# Mutating a minibinder against a PTS EIIB protein

The target is a PTS EIIB type-3 domain-containing protein from Bacillota.

Target sequence: MNILLVCAAGMSTSILVSKMKKSLEPDQQDWVIEAHPIGELSDYINNFDVVLLGPQVSHKLKGVEKEYGSYGKPIAVINSLHYGMGNGKKVVEFAIELVHKNNL

Starting binder: SEIEAQYDSLKSLLKVLDLVMKVAREGDDEELYDQFANVLEDIFDLLRELQENGGDEKVRKKIKKKIKKYKKYLRKKRKTVKRLKRRVRRRRRR

Here is the predicted structure of the unmutated complex.
């Protein structure tokens, strides 16, 4: 599974990506987790299975859904507590849940 | 402990911010949203500082002051948010 985090810029997202990678199970070690600015989303979205917005850009959700919804990728905002506490495992579980729901 | 109490306070502030940022977004109040988003980012920084440096008394004292500041700020915004929330509800009913 390839997970894309969309951020405004900042160290908070880099730390969360690191904690998400550290939380991966042995059979998930080939998963790709990357953060990219919202303005570059068209360059990267096809390479990923799920798009997660940081809570700081949650107001951009509707715009991202309008522009990129046709790509067939689930798009959602990360829970602010999980983001703020650096709970990488909960964010990875959220990504899995979104992809599961999208495949129904 | 003081560290656990500060975590609880910061988590409580996050819950309030989630609610007020939703209202500001739905009410199309970009200035208010941006103000709340700036507070949200500072709270993320405080959580990180507490996780990494919470053993340092100077760090806990700084965090204590910031928690007090943001609790006061959000209390002052309560009426503004309530007025905006009523406006959003009226738009939905029409």

All structures and binding effects here are computed predictions, presumably reasonable but not measured.

## 1. How does the binder mutant Asp18Glu/Phe44Ala fare?

It scores below the starting design, our first baseline. There, Asp18 on binder helix 1 hydrogen-bonds to target Ser80, while Phe44 on helix 2 nestles among target Pro55, Gln56, Ser80, Tyr83 and Gly84. Alanine probably leaves that space empty, but the mutant cannot be placed reliably.

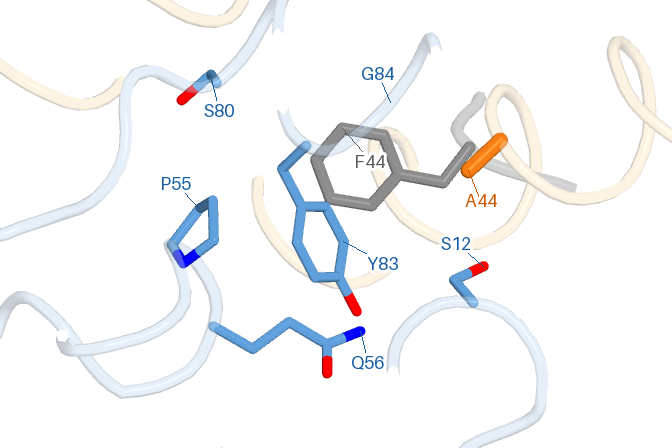
Phe44Ala near target Pro55 and Tyr83, with the old side chain gray, the new one orange and target residues blue. In every panel, a dashed line is a polar contact in that particular model; the text follows the consensus of the predictions, so the two can differ.

## 2. What does Tyr33Phe/Asp45Val do?

It is expected to enhance affinity greatly and becomes the baseline. On helix 2, residue 33 loses its hydroxyl and its hydrogen bonds to target Ser58 and His59, resting instead against Gln56 and His59. Binder Arg25 now bonds to that serine. Residue 45 makes no lasting contact in either form, though its contribution cannot be excluded.

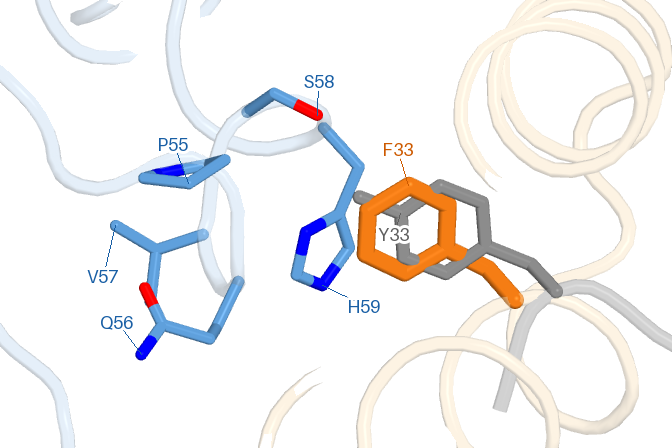
Tyr33Phe beside target Gln56, Ser58 and His59.

## 3. What follows from Asp18Gly/Phe33Met?

The pair is predicted to be very damaging. Glycine gives up the hydrogen bond to target Ser80 and may destabilize helix 1. Methionine still reaches target His59, but binder Arg25 shifts away from target Ser58 and His59.

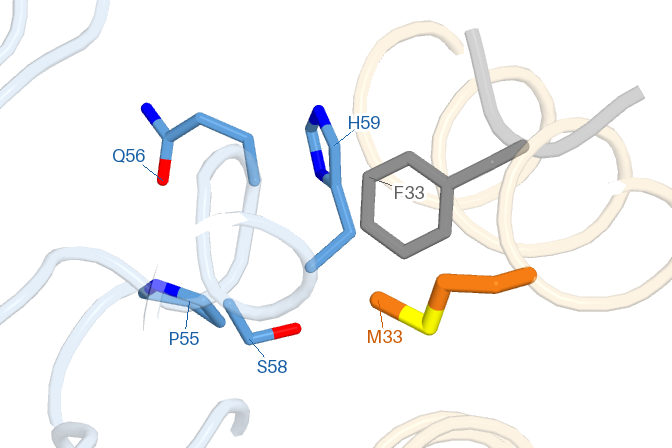
Phe33Met beside target Ser58 and His59.

## 4. How does Arg25Leu/Glu30Tyr compare?

This mutant scores below the baseline. Leu25 on helix 1 still touches target His59, but its hydrocarbon side chain cannot hydrogen-bond to Ser58. On helix 2, Tyr30 loses glutamate's faint contact with target His59 and Lys60.

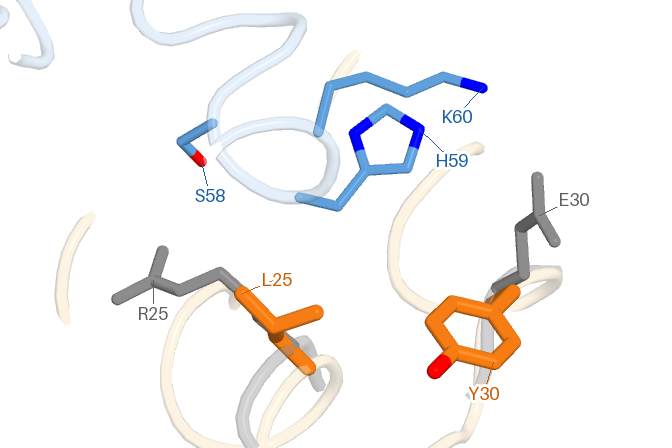
Arg25Leu/Glu30Tyr near target Ser58, His59 and Lys60.

## 5. What happens with Phe33Ser/Glu41Ser?

These mutations are expected to reduce affinity. Ser33 only grazes target His59, and Ser41, also on helix 2, loses glutamate's hydrogen bonds to target Ser12 and Gln56. Serine seems too short to bridge either gap.

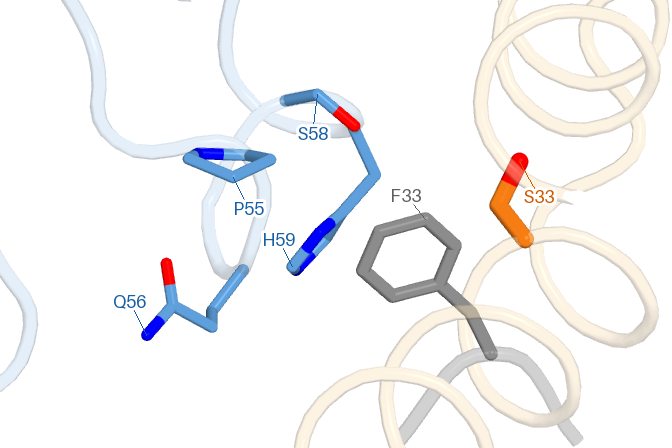
Phe33Ser near target Gln56 and His59.

## 6. Where does Arg25Lys/Arg48Tyr land?

It scores far below the baseline. The binder adopts a different pose, with residue 25 leaving target Ser58 and His59, and residue 48 on helix 2 leaving target Ile15. Lysine preserves the charge, yet either mutation could drive the shift.

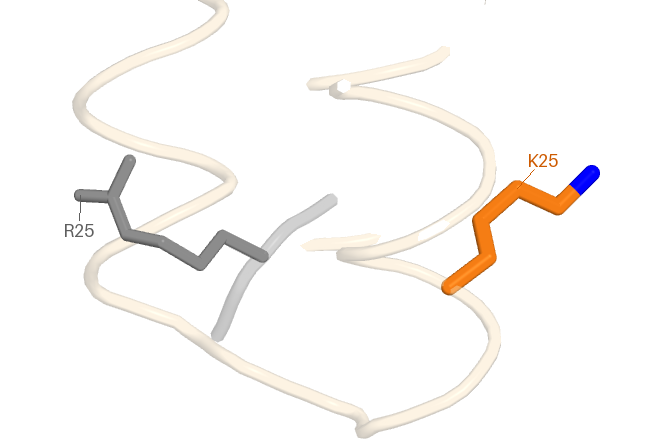
Arg25Lys, with the old binder superimposed on the new pose.

## 7. What is the effect of Arg25Asn/Leu47Ile?

The change is predicted to be advantageous, and both mutations carry forward. Asn25 stays against target His59 without bonding to Ser58. Ile47 on helix 2 covers target Gly84 and Met85 as leucine does, while binder Gln51 gains a hydrogen bond to that methionine's backbone, perhaps securing this end of the helix.

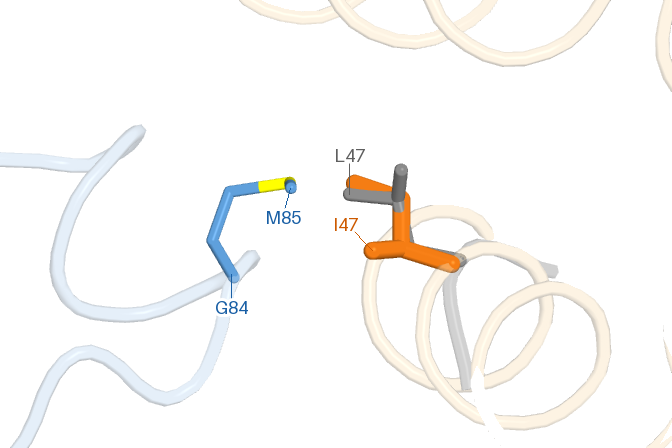
Leu47Ile beside target Gly84 and Met85.

## 8. How does Phe33Ile/Phe44Leu fare?

It is expected to reduce affinity sharply. Ile33 still meets target His59, but Leu44 retains only target Tyr83 from phenylalanine's broad patch. Hydrophobic character alone may not substitute for a flat ring.

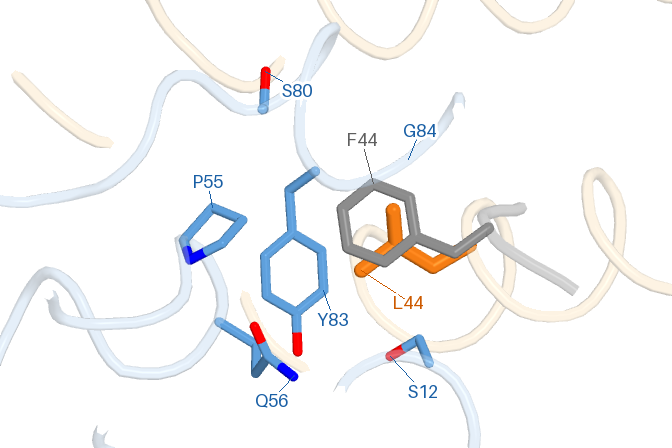
Phe44Leu among target Pro55, Gln56 and Tyr83.

## 9. What does Lys11Ala/Gln51Asn do?

This mutant scores far below the baseline. Lysine's long chain on helix 1 lies against target Leu81 and Met85, which alanine hardly reaches. Asn51, a carbon shorter than glutamine, loses the bond to the target's Met85 backbone. Both losses plausibly matter.

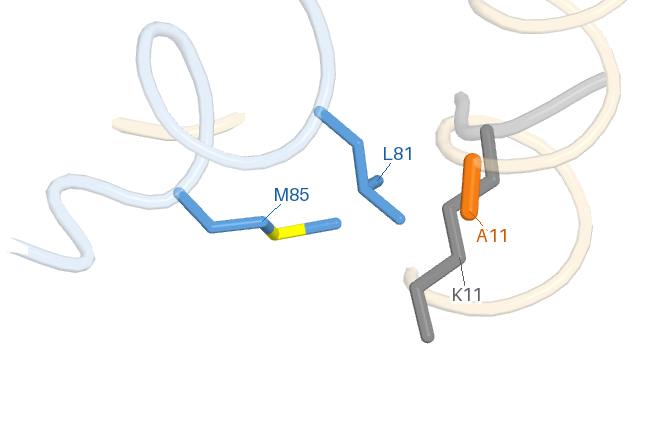
Lys11Ala beside target Leu81 and Met85.

## 10. What comes of Phe33Gln/Phe44Glu?

The combination is predicted to be severely damaging. Gln33 keeps contact with target His59, and Glu44 hydrogen-bonds to target Ser12 and Gln56 but abandons Pro55 and Ser80. The new bonds probably cannot repay the cost of partly burying a charge.

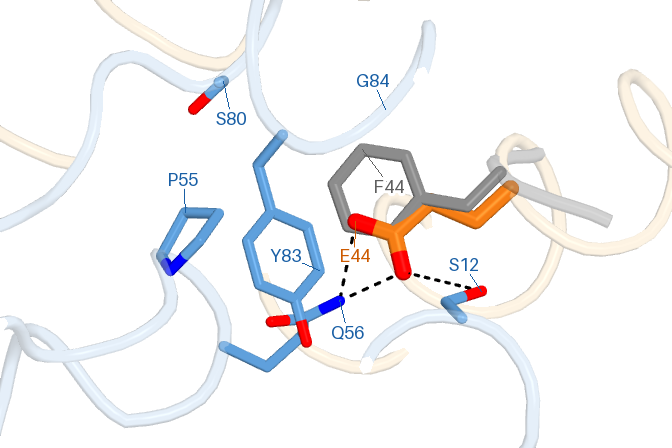
Phe44Glu near target Ser12, Gln56 and Tyr83.

## 11. How does Asp34Pro/Phe44Ile compare?

It scores far below the baseline. Of the ring's target partners, Ile44 keeps only Tyr83 and Gly84. Pro34 loses a marginal contact with target His59 and, lacking a backbone amide hydrogen, may distort helix 2.

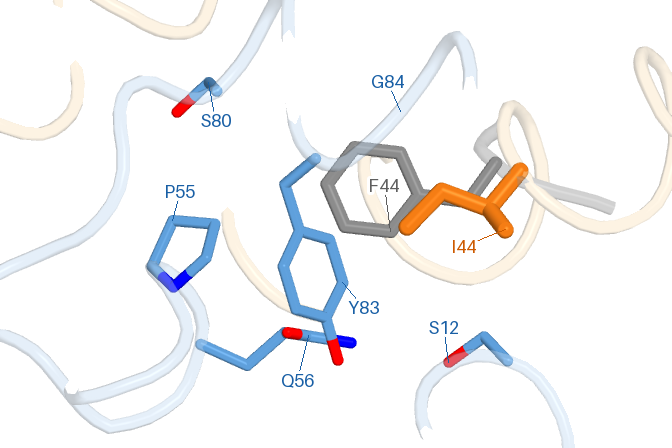
Phe44Ile near target Tyr83 and Gly84.

## 12. What happens with Glu41His/Arg48Met?

The pair is expected to reduce affinity. Met48 preserves the contact with target Ile15, whereas His41 only brushes target Ser12 and Gln56. Losing glutamate's hydrogen bonds there is the likelier cause.

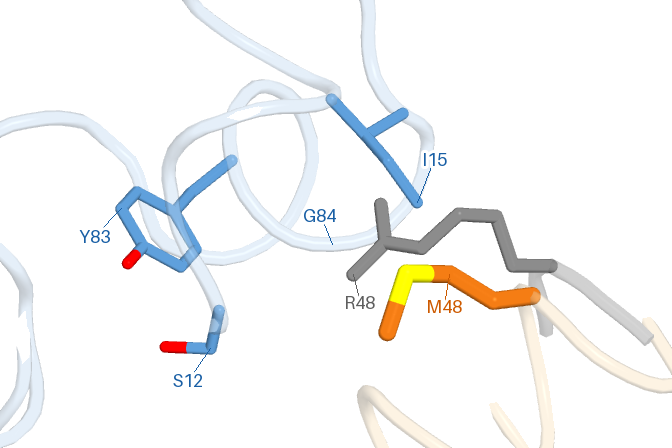
Arg48Met near target Ser12 and Ile15.

## 13. Where does Asp34Glu/Phe44Leu land?

It is predicted to be highly damaging. Glu34 drops a faint contact with target His59, and Leu44 misses target Pro55, Gln56 and Ser80. With so mild a change at 34, suspicion falls on the missing ring.

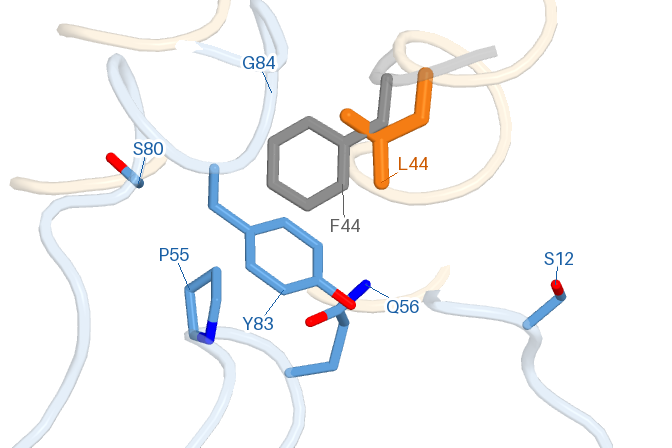
Phe44Leu among target Pro55, Tyr83 and Gly84.

## 14. What is the effect of Phe33Trp/Glu41Asp?

The mutations are predicted to be tolerated, scoring about level with the baseline, which stays unchanged. Trp33 adds contact with target Ser58 and a hydrogen bond to His59. The shorter Asp41 bonds to target Gln56 but no longer Ser12, so gain and loss may cancel.

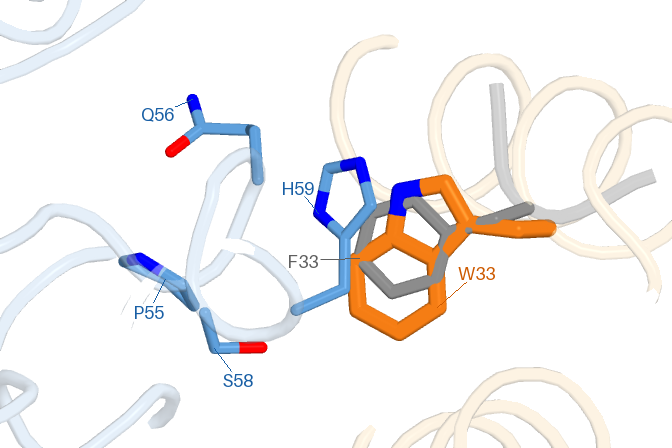
Phe33Trp beside target Ser58 and His59.

## 15. How does Leu14His/Phe44Leu fare?

It scores far below the baseline. Leu14 on helix 1 normally leans on target Leu81, a greasy partner that may suit histidine poorly, and the binder's Phe44 ring is gone again. The predicted placement is too uncertain to reveal new contacts.

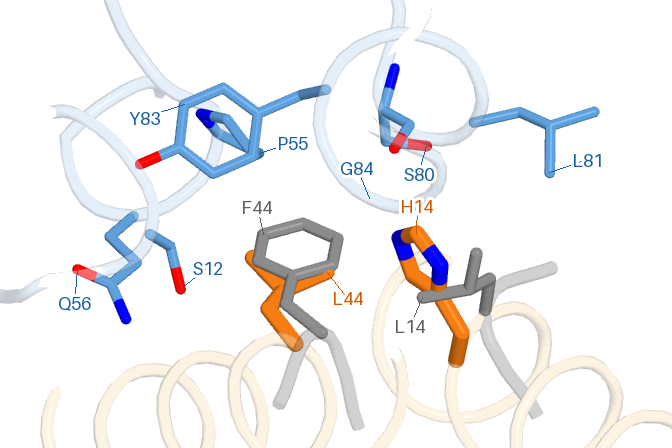
Leu14His/Phe44Leu near target Pro55, Leu81 and Tyr83.

## 16. What does Asn25Ile/Phe33His do?

This pair is predicted to be damaging. Both positions still touch target His59, His33 hydrogen-bonds to it, and Ile25 also reaches target Ser58. The contacts do not explain the decline.

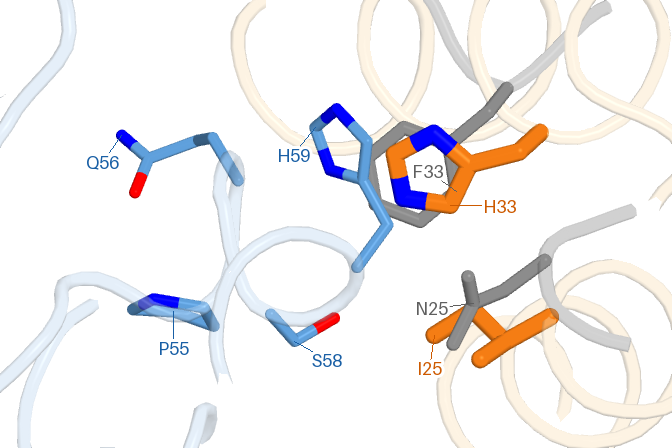
Asn25Ile/Phe33His beside target Ser58 and His59.

## 17. What follows from Leu14Val/Arg48His?

The mutant is expected to enhance affinity and becomes the baseline. Val14 touches target Ser80 as well as Leu81, and His48 maintains contact with target Ile15. Binder Lys15 now meets target Leu81, while binder Glu41 reaches target Gly10 and bonds to the Met11 backbone. The smaller side chains may let the helices settle closer.

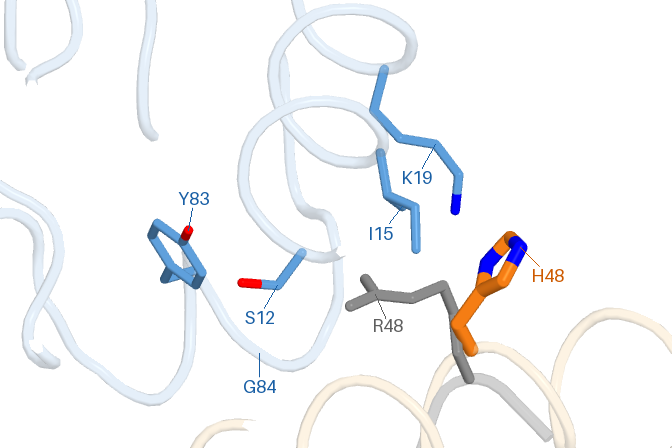
Arg48His near target Ser12, Ile15 and Lys19.

## 18. How does Lys15Phe/Asp18Leu compare?

It scores below the baseline. On helix 1, Phe15 loses target Leu81, and Leu18 touches target Ser80 without aspartate's hydrogen bond. Binder Val14 also loses both partners, suggesting that this stretch loosens.

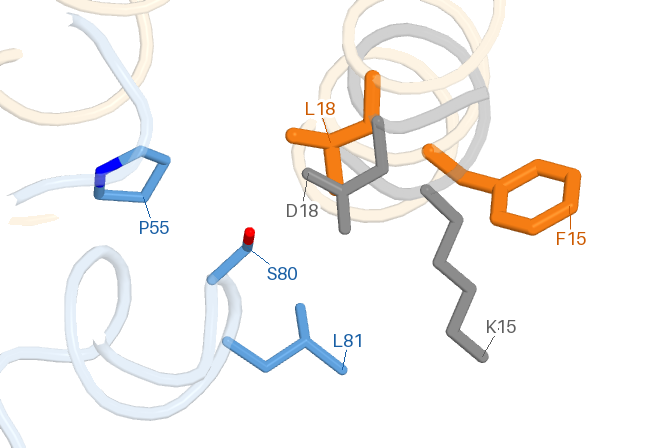
Lys15Phe/Asp18Leu near target Ser80 and Leu81.

## 19. What happens with Glu30Tyr/Phe33Leu?

These mutations are expected to reduce affinity substantially. Both residues still meet target His59, but neutral Tyr30 cannot keep the salt bridge that Glu30 makes with target Lys60 in this baseline, and Leu33 loses target Gln56. Either loss could contribute.

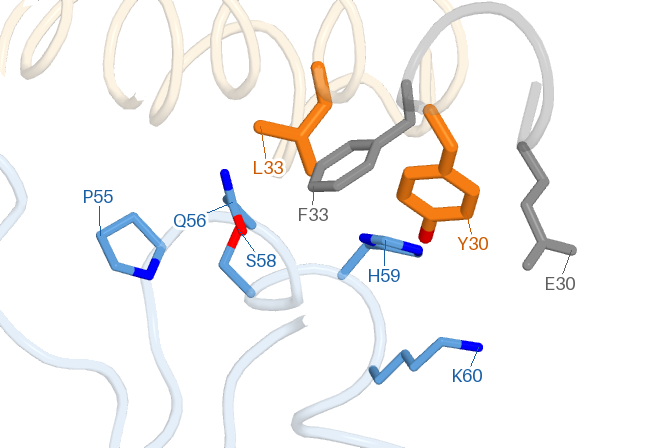
Glu30Tyr/Phe33Leu near target Gln56, His59 and Lys60.

## What this target wants from a binder

The best design carries Leu14Val/Arg25Asn/Tyr33Phe/Asp45Val/Leu47Ile/Arg48His and scores far above the start.

Final binder: SEIEAQYDSLKSLVKVLDLVMKVANEGDDEELFDQFANVLEDIFVLIHELQENGGDEKVRKKIKKKIKKYKKYLRKKRKTVKRLKRRVRRRRRR

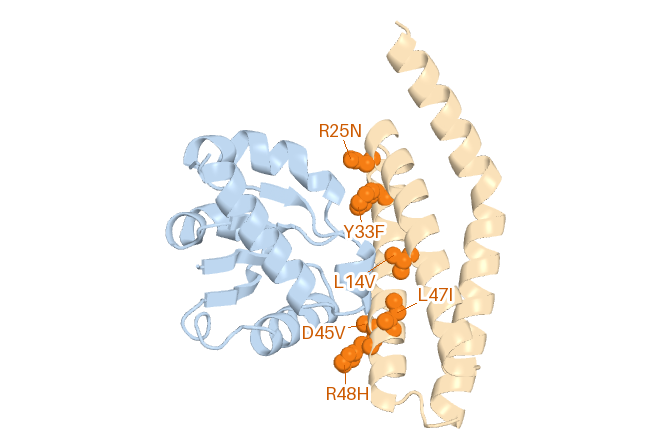
The final complex, with the target pale blue, the binder pale orange and mutated side chains as orange spheres.

Because the mutations come in pairs, preferences at single positions are inferences. The predictions most consistently favor phenylalanine at binder position 44, against target Pro55, Gln56, Tyr83 and Gly84. They also favor phenylalanine at 33 beside target His59, with tryptophan apparently tolerated.

Around these rings, they favor acidic binder residues: Asp18 for target Ser80, Glu41 for target Ser12 and Gln56, and Glu30 for target Lys60. The target's Leu81 and Met85 suit nonpolar contact from binder Tyr7, Val14, Ile47 and the long chains of Lys11 and Lys15, with Gln51 reaching the methionine's backbone. Binder Asn25 and His48 suffice against target His59 and Ile15, respectively.

The predictions argue against small, aliphatic or charged replacements for Phe44, against removing the ring at 33, and against giving up the surrounding acidic groups or the reach of Lys11 and Gln51.